Designing a nanobody against a Streptomyces carrier domain-containing protein

How should a binder meet a surface where acidic side chains lie among alanines and aromatic rings? Carboxylates are costly to bury without a polar partner, while nonpolar groups favor being covered. That was the problem posed by this largely helical site on a carrier domain-containing protein from Streptomyces.

The target sequence was: MDTPQAAHDRDIAWRIGRQVRSLLAVPDALTDDELAWADLFDHGLTSKEALVLVAWLKDEFGVNVQPRVVWGDPYVAALTELVASGGNGR

The starting nanobody was: QVQLQESGGGLVQPGGSLRLSCAASGDVSSIRGVGWYRQSPGKQRELVATILYFGFANHVYSVKGRFTISRENAKNAWYLQMNSLKPEDTGVYYCHARLRGRLESWGQGTQVTVSS

Backbone model:
Amino acid sequence: MDTPQAAHDRDIAWRIGRQVRSLLAVPDALTDDELAWADLFDHGLTSKEALVLVAWLKDEFGVNVQPRVVWGDPYVAALTELVASGGNGR
Amino acid sequence: QVQLQESGGGLVQPGGSLRLSCAASGDVSSIRGVGWYRQSPGKQRELVATILYFGFANHVYSVKGRFTISRENAKNAWYLQMNSLKPEDTGVYYCHARLRGRLESWGQGTQVTVSS
């Protein structure tokens, strides 16, 4: 079993992945693990969806993420790290 | 920059096992995940398995149940345990790291040959 921090981050990743599935045309057959690895531009991330996602992250986790950050690092795993760190990403 | 060094390749008989290792150095805190890819002569490099920093792991269908990707948390090292090897698994295996900012790094590769 993983550390408590890793389990916490996996829960965040599942929640972000669910929101990503509602925003983008992600195939049902793509697993949560595969989605977390995927470059979201390959699944149709645009500036519109990035703005929606940023707003949702604020509402869901209380974390302020700039759209430019999503654009520069468009992965569920990257957003997970930002949320887990309280928005003080590097 | 991140540098990756693979080891553990070799010649093995069908049904045998090998464990590949990937050691990372440099800006290792930037690594979001690691993947193993392989390339047979005349073919495109193909994904084999991935693992993210929080433990999500995935394996392609052709290796499920035979290969396991894992991470050694304390050593910035990743492994691919390969069991029940088949001639079709022959190829050069590459370690690949995805980093912050859509950056990536590749190792030089290690040869795996499965032959009688």

Numbering runs sequentially along each chain, without an antibody scheme. Structures and outcomes alike were computed rather than measured, with each effect drawn from a comparison of predicted interfaces. Each round changed the best design so far, which I will call the template.

Round 1. With Y53K in CDR2, the predicted affinity fell sharply. The tyrosine had rested against target D9 and E81, hydrogen bonding to D9 and the backbone of E81. Lysine might seem a natural partner for those acids, yet it left no reliable binding arrangement, suggesting that charge could not replace the ring and its hydroxyl.

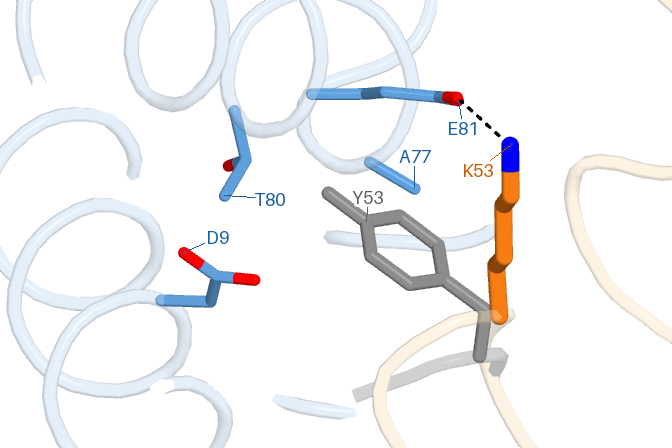
Y53K beside target D9 and E81, with the old side chain gray, the new one orange and target residues blue. Only one of the repeated predictions is pictured each time, with dashes for its possible hydrogen bonds; the text counts only contacts that most of the models share.

Round 2. Relative to the template, L52P with Y53W was predicted to bind far worse. Binder L52 had covered target A36, W37 and A77, and the variant could not be placed with confidence. Proline may have distorted CDR2, and tryptophan lacks tyrosine's hydroxyl, but the two effects could not be separated.

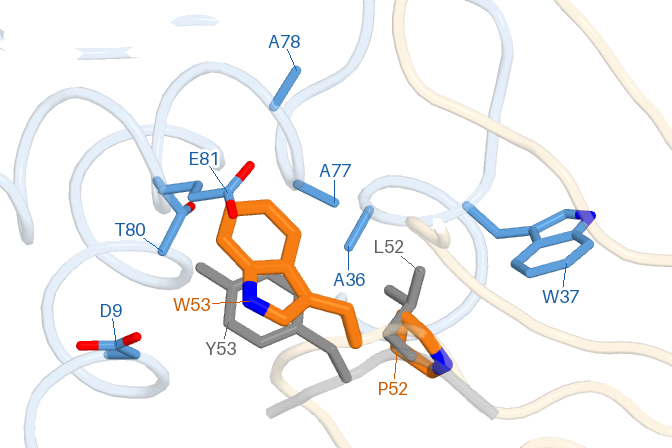
L52P and Y53W near target D9, A36, W37, A77 and E81.

Round 3. Following R32W in CDR1, the target was expected to be bound far better. Arginine had formed salt bridges with target D73 and E81 and touched A78. Tryptophan instead lay against target W37, Y75, A77 and A78, while binder R102 gained backbone hydrogen bonds to target G72 and D73. Covering this nonpolar patch apparently outweighed the lost salt bridges. This design became the template.

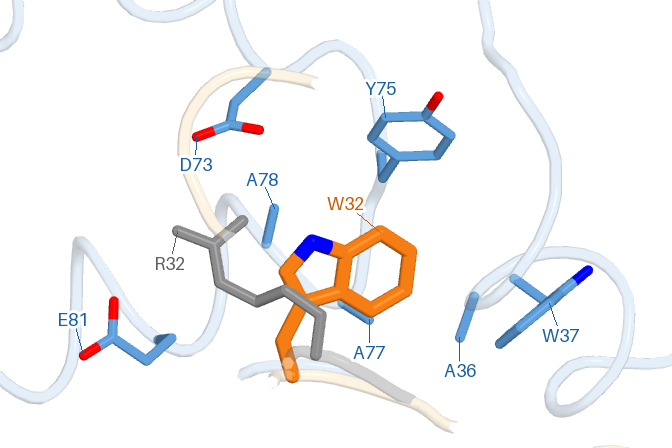
R32W among target W37, D73, Y75, A77, A78 and E81.

Round 4. As for G35S in CDR1, the binder ended up binding far worse in the prediction. Glycine had only grazed target W37, and serine made no lasting contact. Meanwhile, binder W32 lost its hold on target W37 and A77, so even a small side chain here may have upset the neighboring packing.

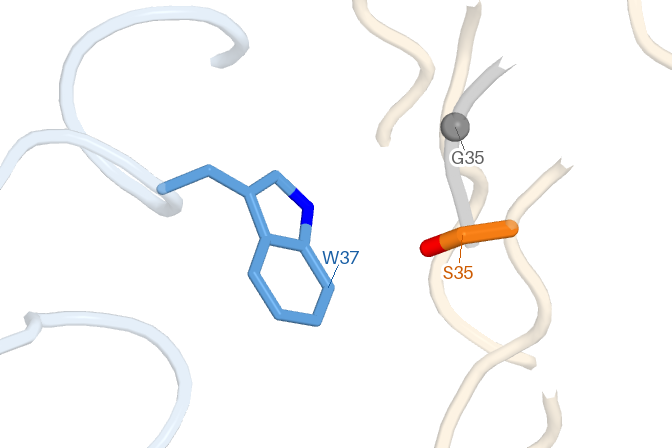
G35S beside target W37.

Round 5. Introduced into the template, R102S in CDR3 produced a gain in predicted binding and was carried forward. Arginine had made a salt bridge with target D39 and leaned on F41, G72 and P74. Serine gave those up but still hydrogen bonded to the backbone of target G72 and, through its own backbone, to D73. The contacts alone did not explain the gain.

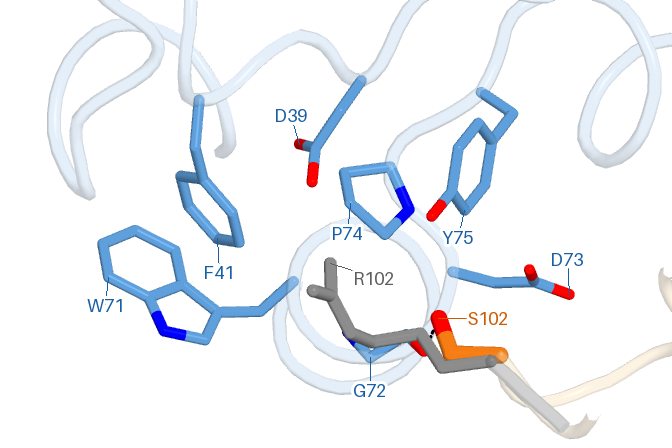
R102S near target D39, F41, G72, D73 and P74.

Round 6. With W32D, the computed affinity dropped steeply. The ring that had covered target W37, Y75, A77 and A78 was gone, and no dependable complex emerged. A carboxylate probably suited neither that nonpolar patch nor the nearby target acids D73 and E81.

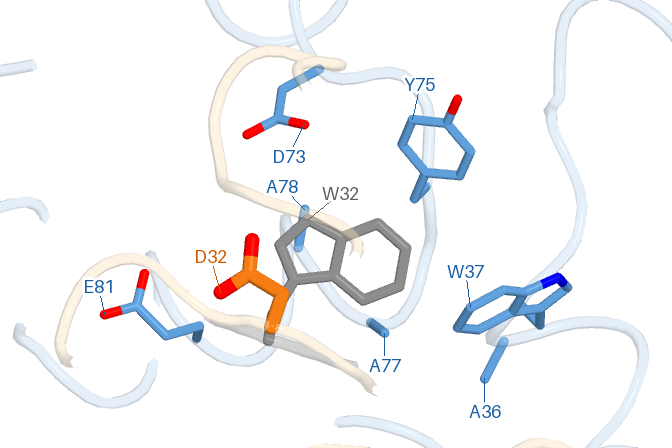
W32D among target W37, D73, Y75, A77, A78 and E81.

Round 7. Relative to the template, T50M with N58R in CDR2 was expected to bind worse. Methionine touched target W37, as threonine had, while binder position 58 moved from target E34 to W37. The nanobody shifted, its W32 leaving target W37, Y75 and A77 for D9, T80 and E81. The longer side chains may have crowded target W37, though neither was tried alone.

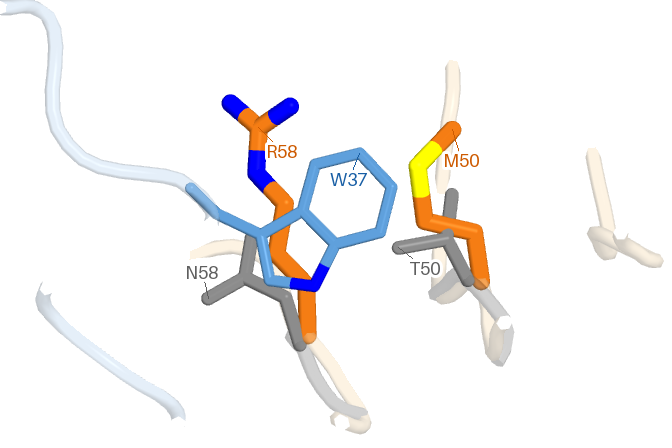
T50M and N58R beside target W37.

Round 8. Following R98Y in CDR3, the target was predicted to be bound less well. Arginine had lain against target W37 and hydrogen bonded to its backbone. Tyrosine instead bonded to target D73 and touched A78, and the binder moved, again drawing its W32 off target W37, Y75 and A77. I infer that the arginine helped set the binder's orientation.

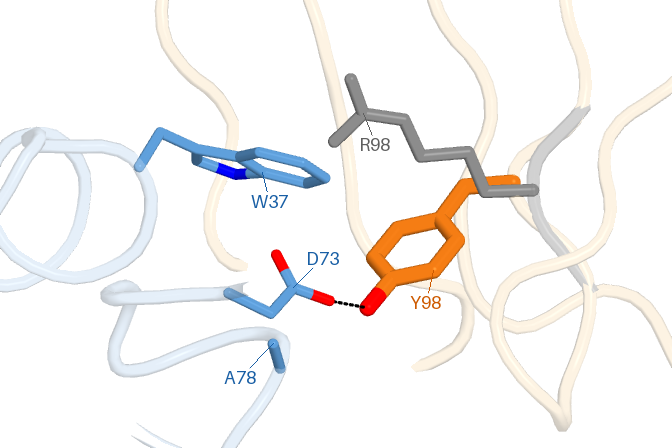
R98Y near target W37, D73 and A78.

Round 9. As for L52N, the binder ended up with far weaker modelled binding and no well-defined placement. Asparagine is close to leucine in size, but its amide needs hydrogen bond partners. The surface that leucine had covered, target A36, W37 and A77, probably offered few.

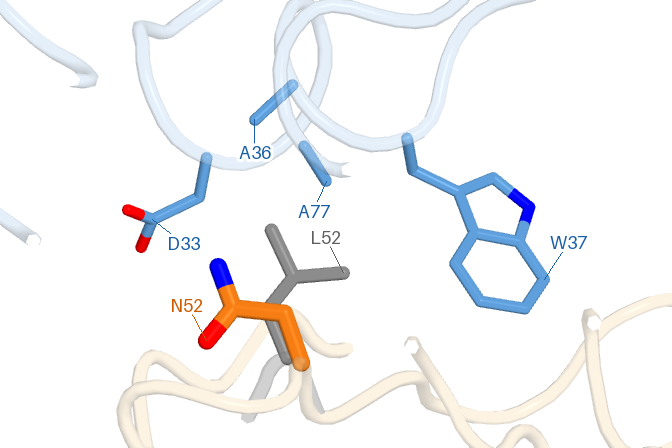
L52N near target D33, A36, W37 and A77.

Round 10. Introduced into the template, G101H in CDR3 produced essentially no net change in predicted binding and was not kept. Both residues hydrogen bonded to target D73 through their backbone, and the added ring seemed to contribute little.

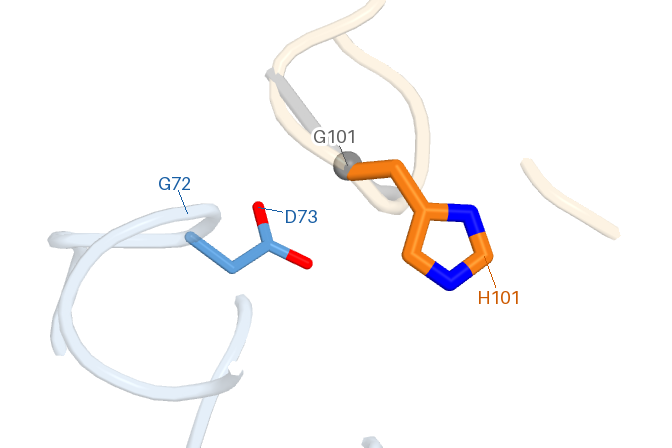
G101H beside target G72 and D73.

Round 11. With V34I in CDR1, the predicted affinity stayed about where it was. Valine and isoleucine each only brushed target W37, so the extra carbon apparently covered little new surface. The template kept valine.

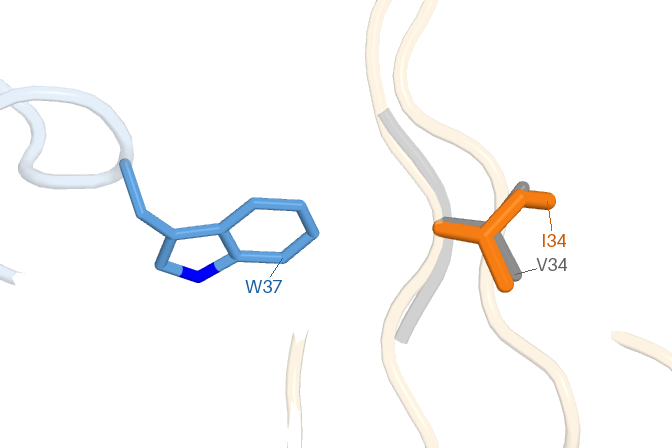
V34I beside target W37.

Round 12. Relative to the template, L52I with F56W in CDR2 was predicted to bind better, and both changes were carried forward. Isoleucine preserved the contacts with target A36, W37 and A77. Tryptophan kept phenylalanine's contacts with target R10, W14, D32, D33 and A36, and added A13. Binder framework residue Y37 also gained a hydrogen bond to target W37, while binder F54 lost touch with target A77. The larger ring may have filled the space better, but the credit belonged to the pair.

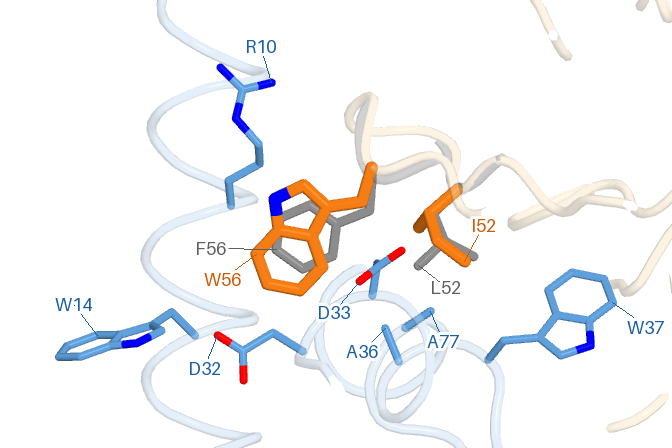
L52I and F56W among target R10, W14, D32, D33, A36, W37 and A77.

Round 13. Following R98V, the target was expected to be bound far worse, and no trustworthy arrangement was found. Valine's short side chain cannot supply arginine's hydrogen bond to the backbone of target W37. Taken with the tyrosine result, this suggested a need for both reach and a well-placed donor.

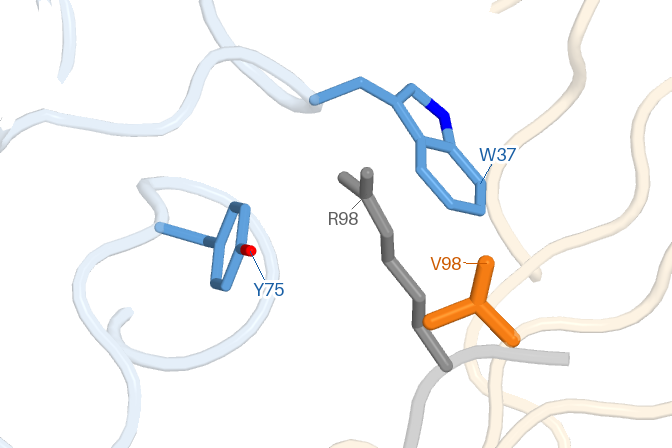
R98V beside target W37 and Y75.

Round 14. As for G101T, the binder ended up with much poorer predicted binding. The backbone hydrogen bond to target D73 disappeared, and the nanobody shifted, carrying its W32 toward target T80 and E81. Since histidine had been tolerated, size alone was an unlikely cause. Threonine branches right beside the backbone and may have disfavored the loop's shape.

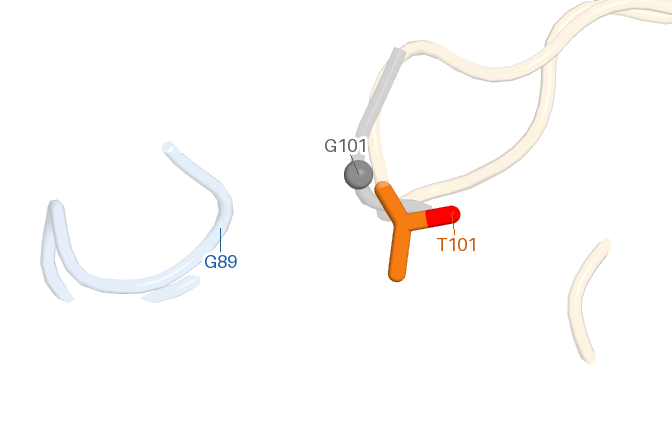
G101T with target G89.

Round 15. Introduced into the template, which now carried I52 and W56, R98Y produced a large loss in predicted binding. Tyrosine touched target W37 and A78 and bonded to D73, but lacked arginine's bond to the W37 backbone. The binder shifted and its W32 was again displaced, so merely touching target W37 seemed insufficient.

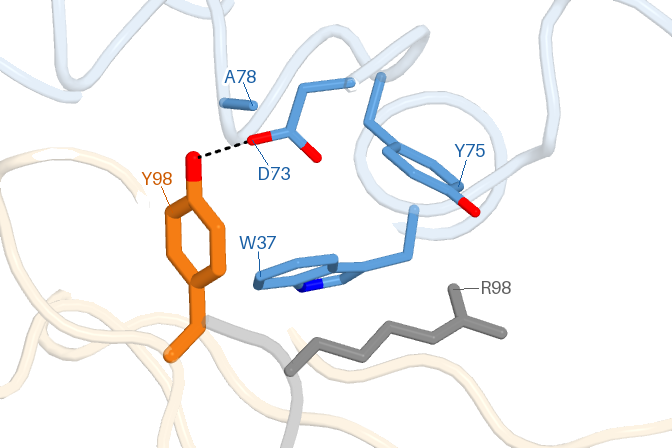
R98Y near target W37, D73, Y75 and A78.

Round 16. With I52T and N58D, the modelled affinity fell a long way, and the binder's placement became uncertain. Threonine put a hydroxyl where isoleucine had covered target A36, W37 and A77. Aspartate put a negative charge where asparagine had met target D33 and E34. Either mismatch, or both, could have been responsible.

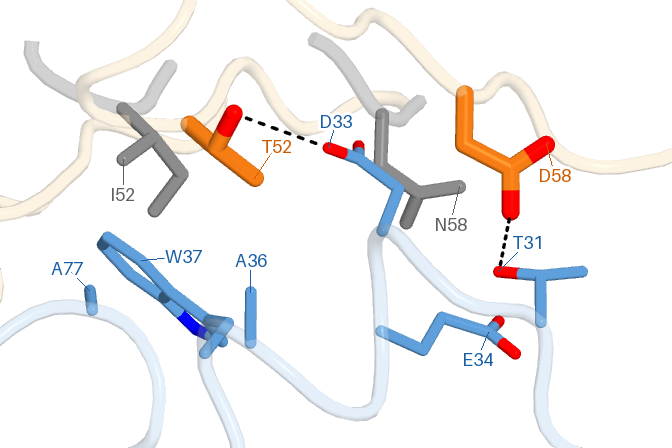
I52T and N58D near target D33, E34, A36, W37 and A77.

The best design overall came from round 12 and carried R32W, L52I, F56W and R102S. Its interface was confidently modelled, and it was predicted to bind far better than the starting nanobody.

Its sequence was: QVQLQESGGGLVQPGGSLRLSCAASGDVSSIWGVGWYRQSPGKQRELVATIIYFGWANHVYSVKGRFTISRENAKNAWYLQMNSLKPEDTGVYYCHARLRGSLESWGQGTQVTVSS

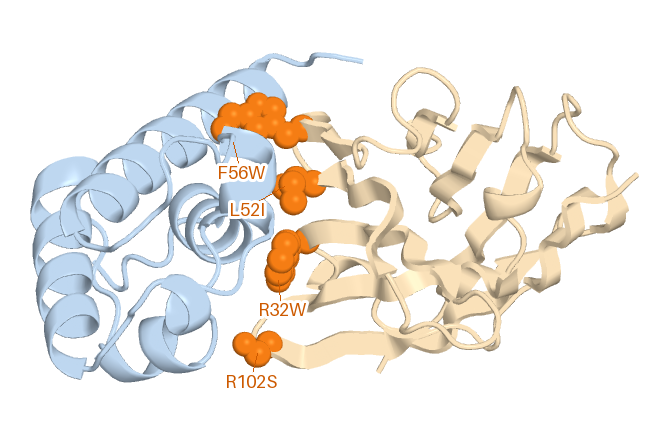
The whole final complex, with the target pale blue, the binder pale orange and the side chains changed from the start as orange spheres.

So what does this target want? The predictions favored nonpolar cover around target W37 and its neighbors A36, Y75, A77 and A78, supplied by tryptophan at binder position 32 and leucine or isoleucine at 52. Alongside, the binder's aromatic CDR2 residues carried the interface outward: Y53 bonded to target D9 and E81, while F54 and W56 lay against target R10 and A13.

In CDR3, the predictions favored arginine at 98, reaching the backbone of target W37, glycine or histidine at 101, preserving the backbone bond to target D73, and serine over arginine at 102. Binder R100 kept a salt bridge with target E81 but was never varied.

They disfavored polar replacements at binder positions 32 and 52, lysine at 53, serine in place of G35 and threonine at 101. Less certainly, because those changes came in pairs, they disfavored bulk at 50 and charge at 58. Despite the site's many acids, the predictions favored fitted nonpolar surfaces and well-placed hydrogen bonds over positive charge alone.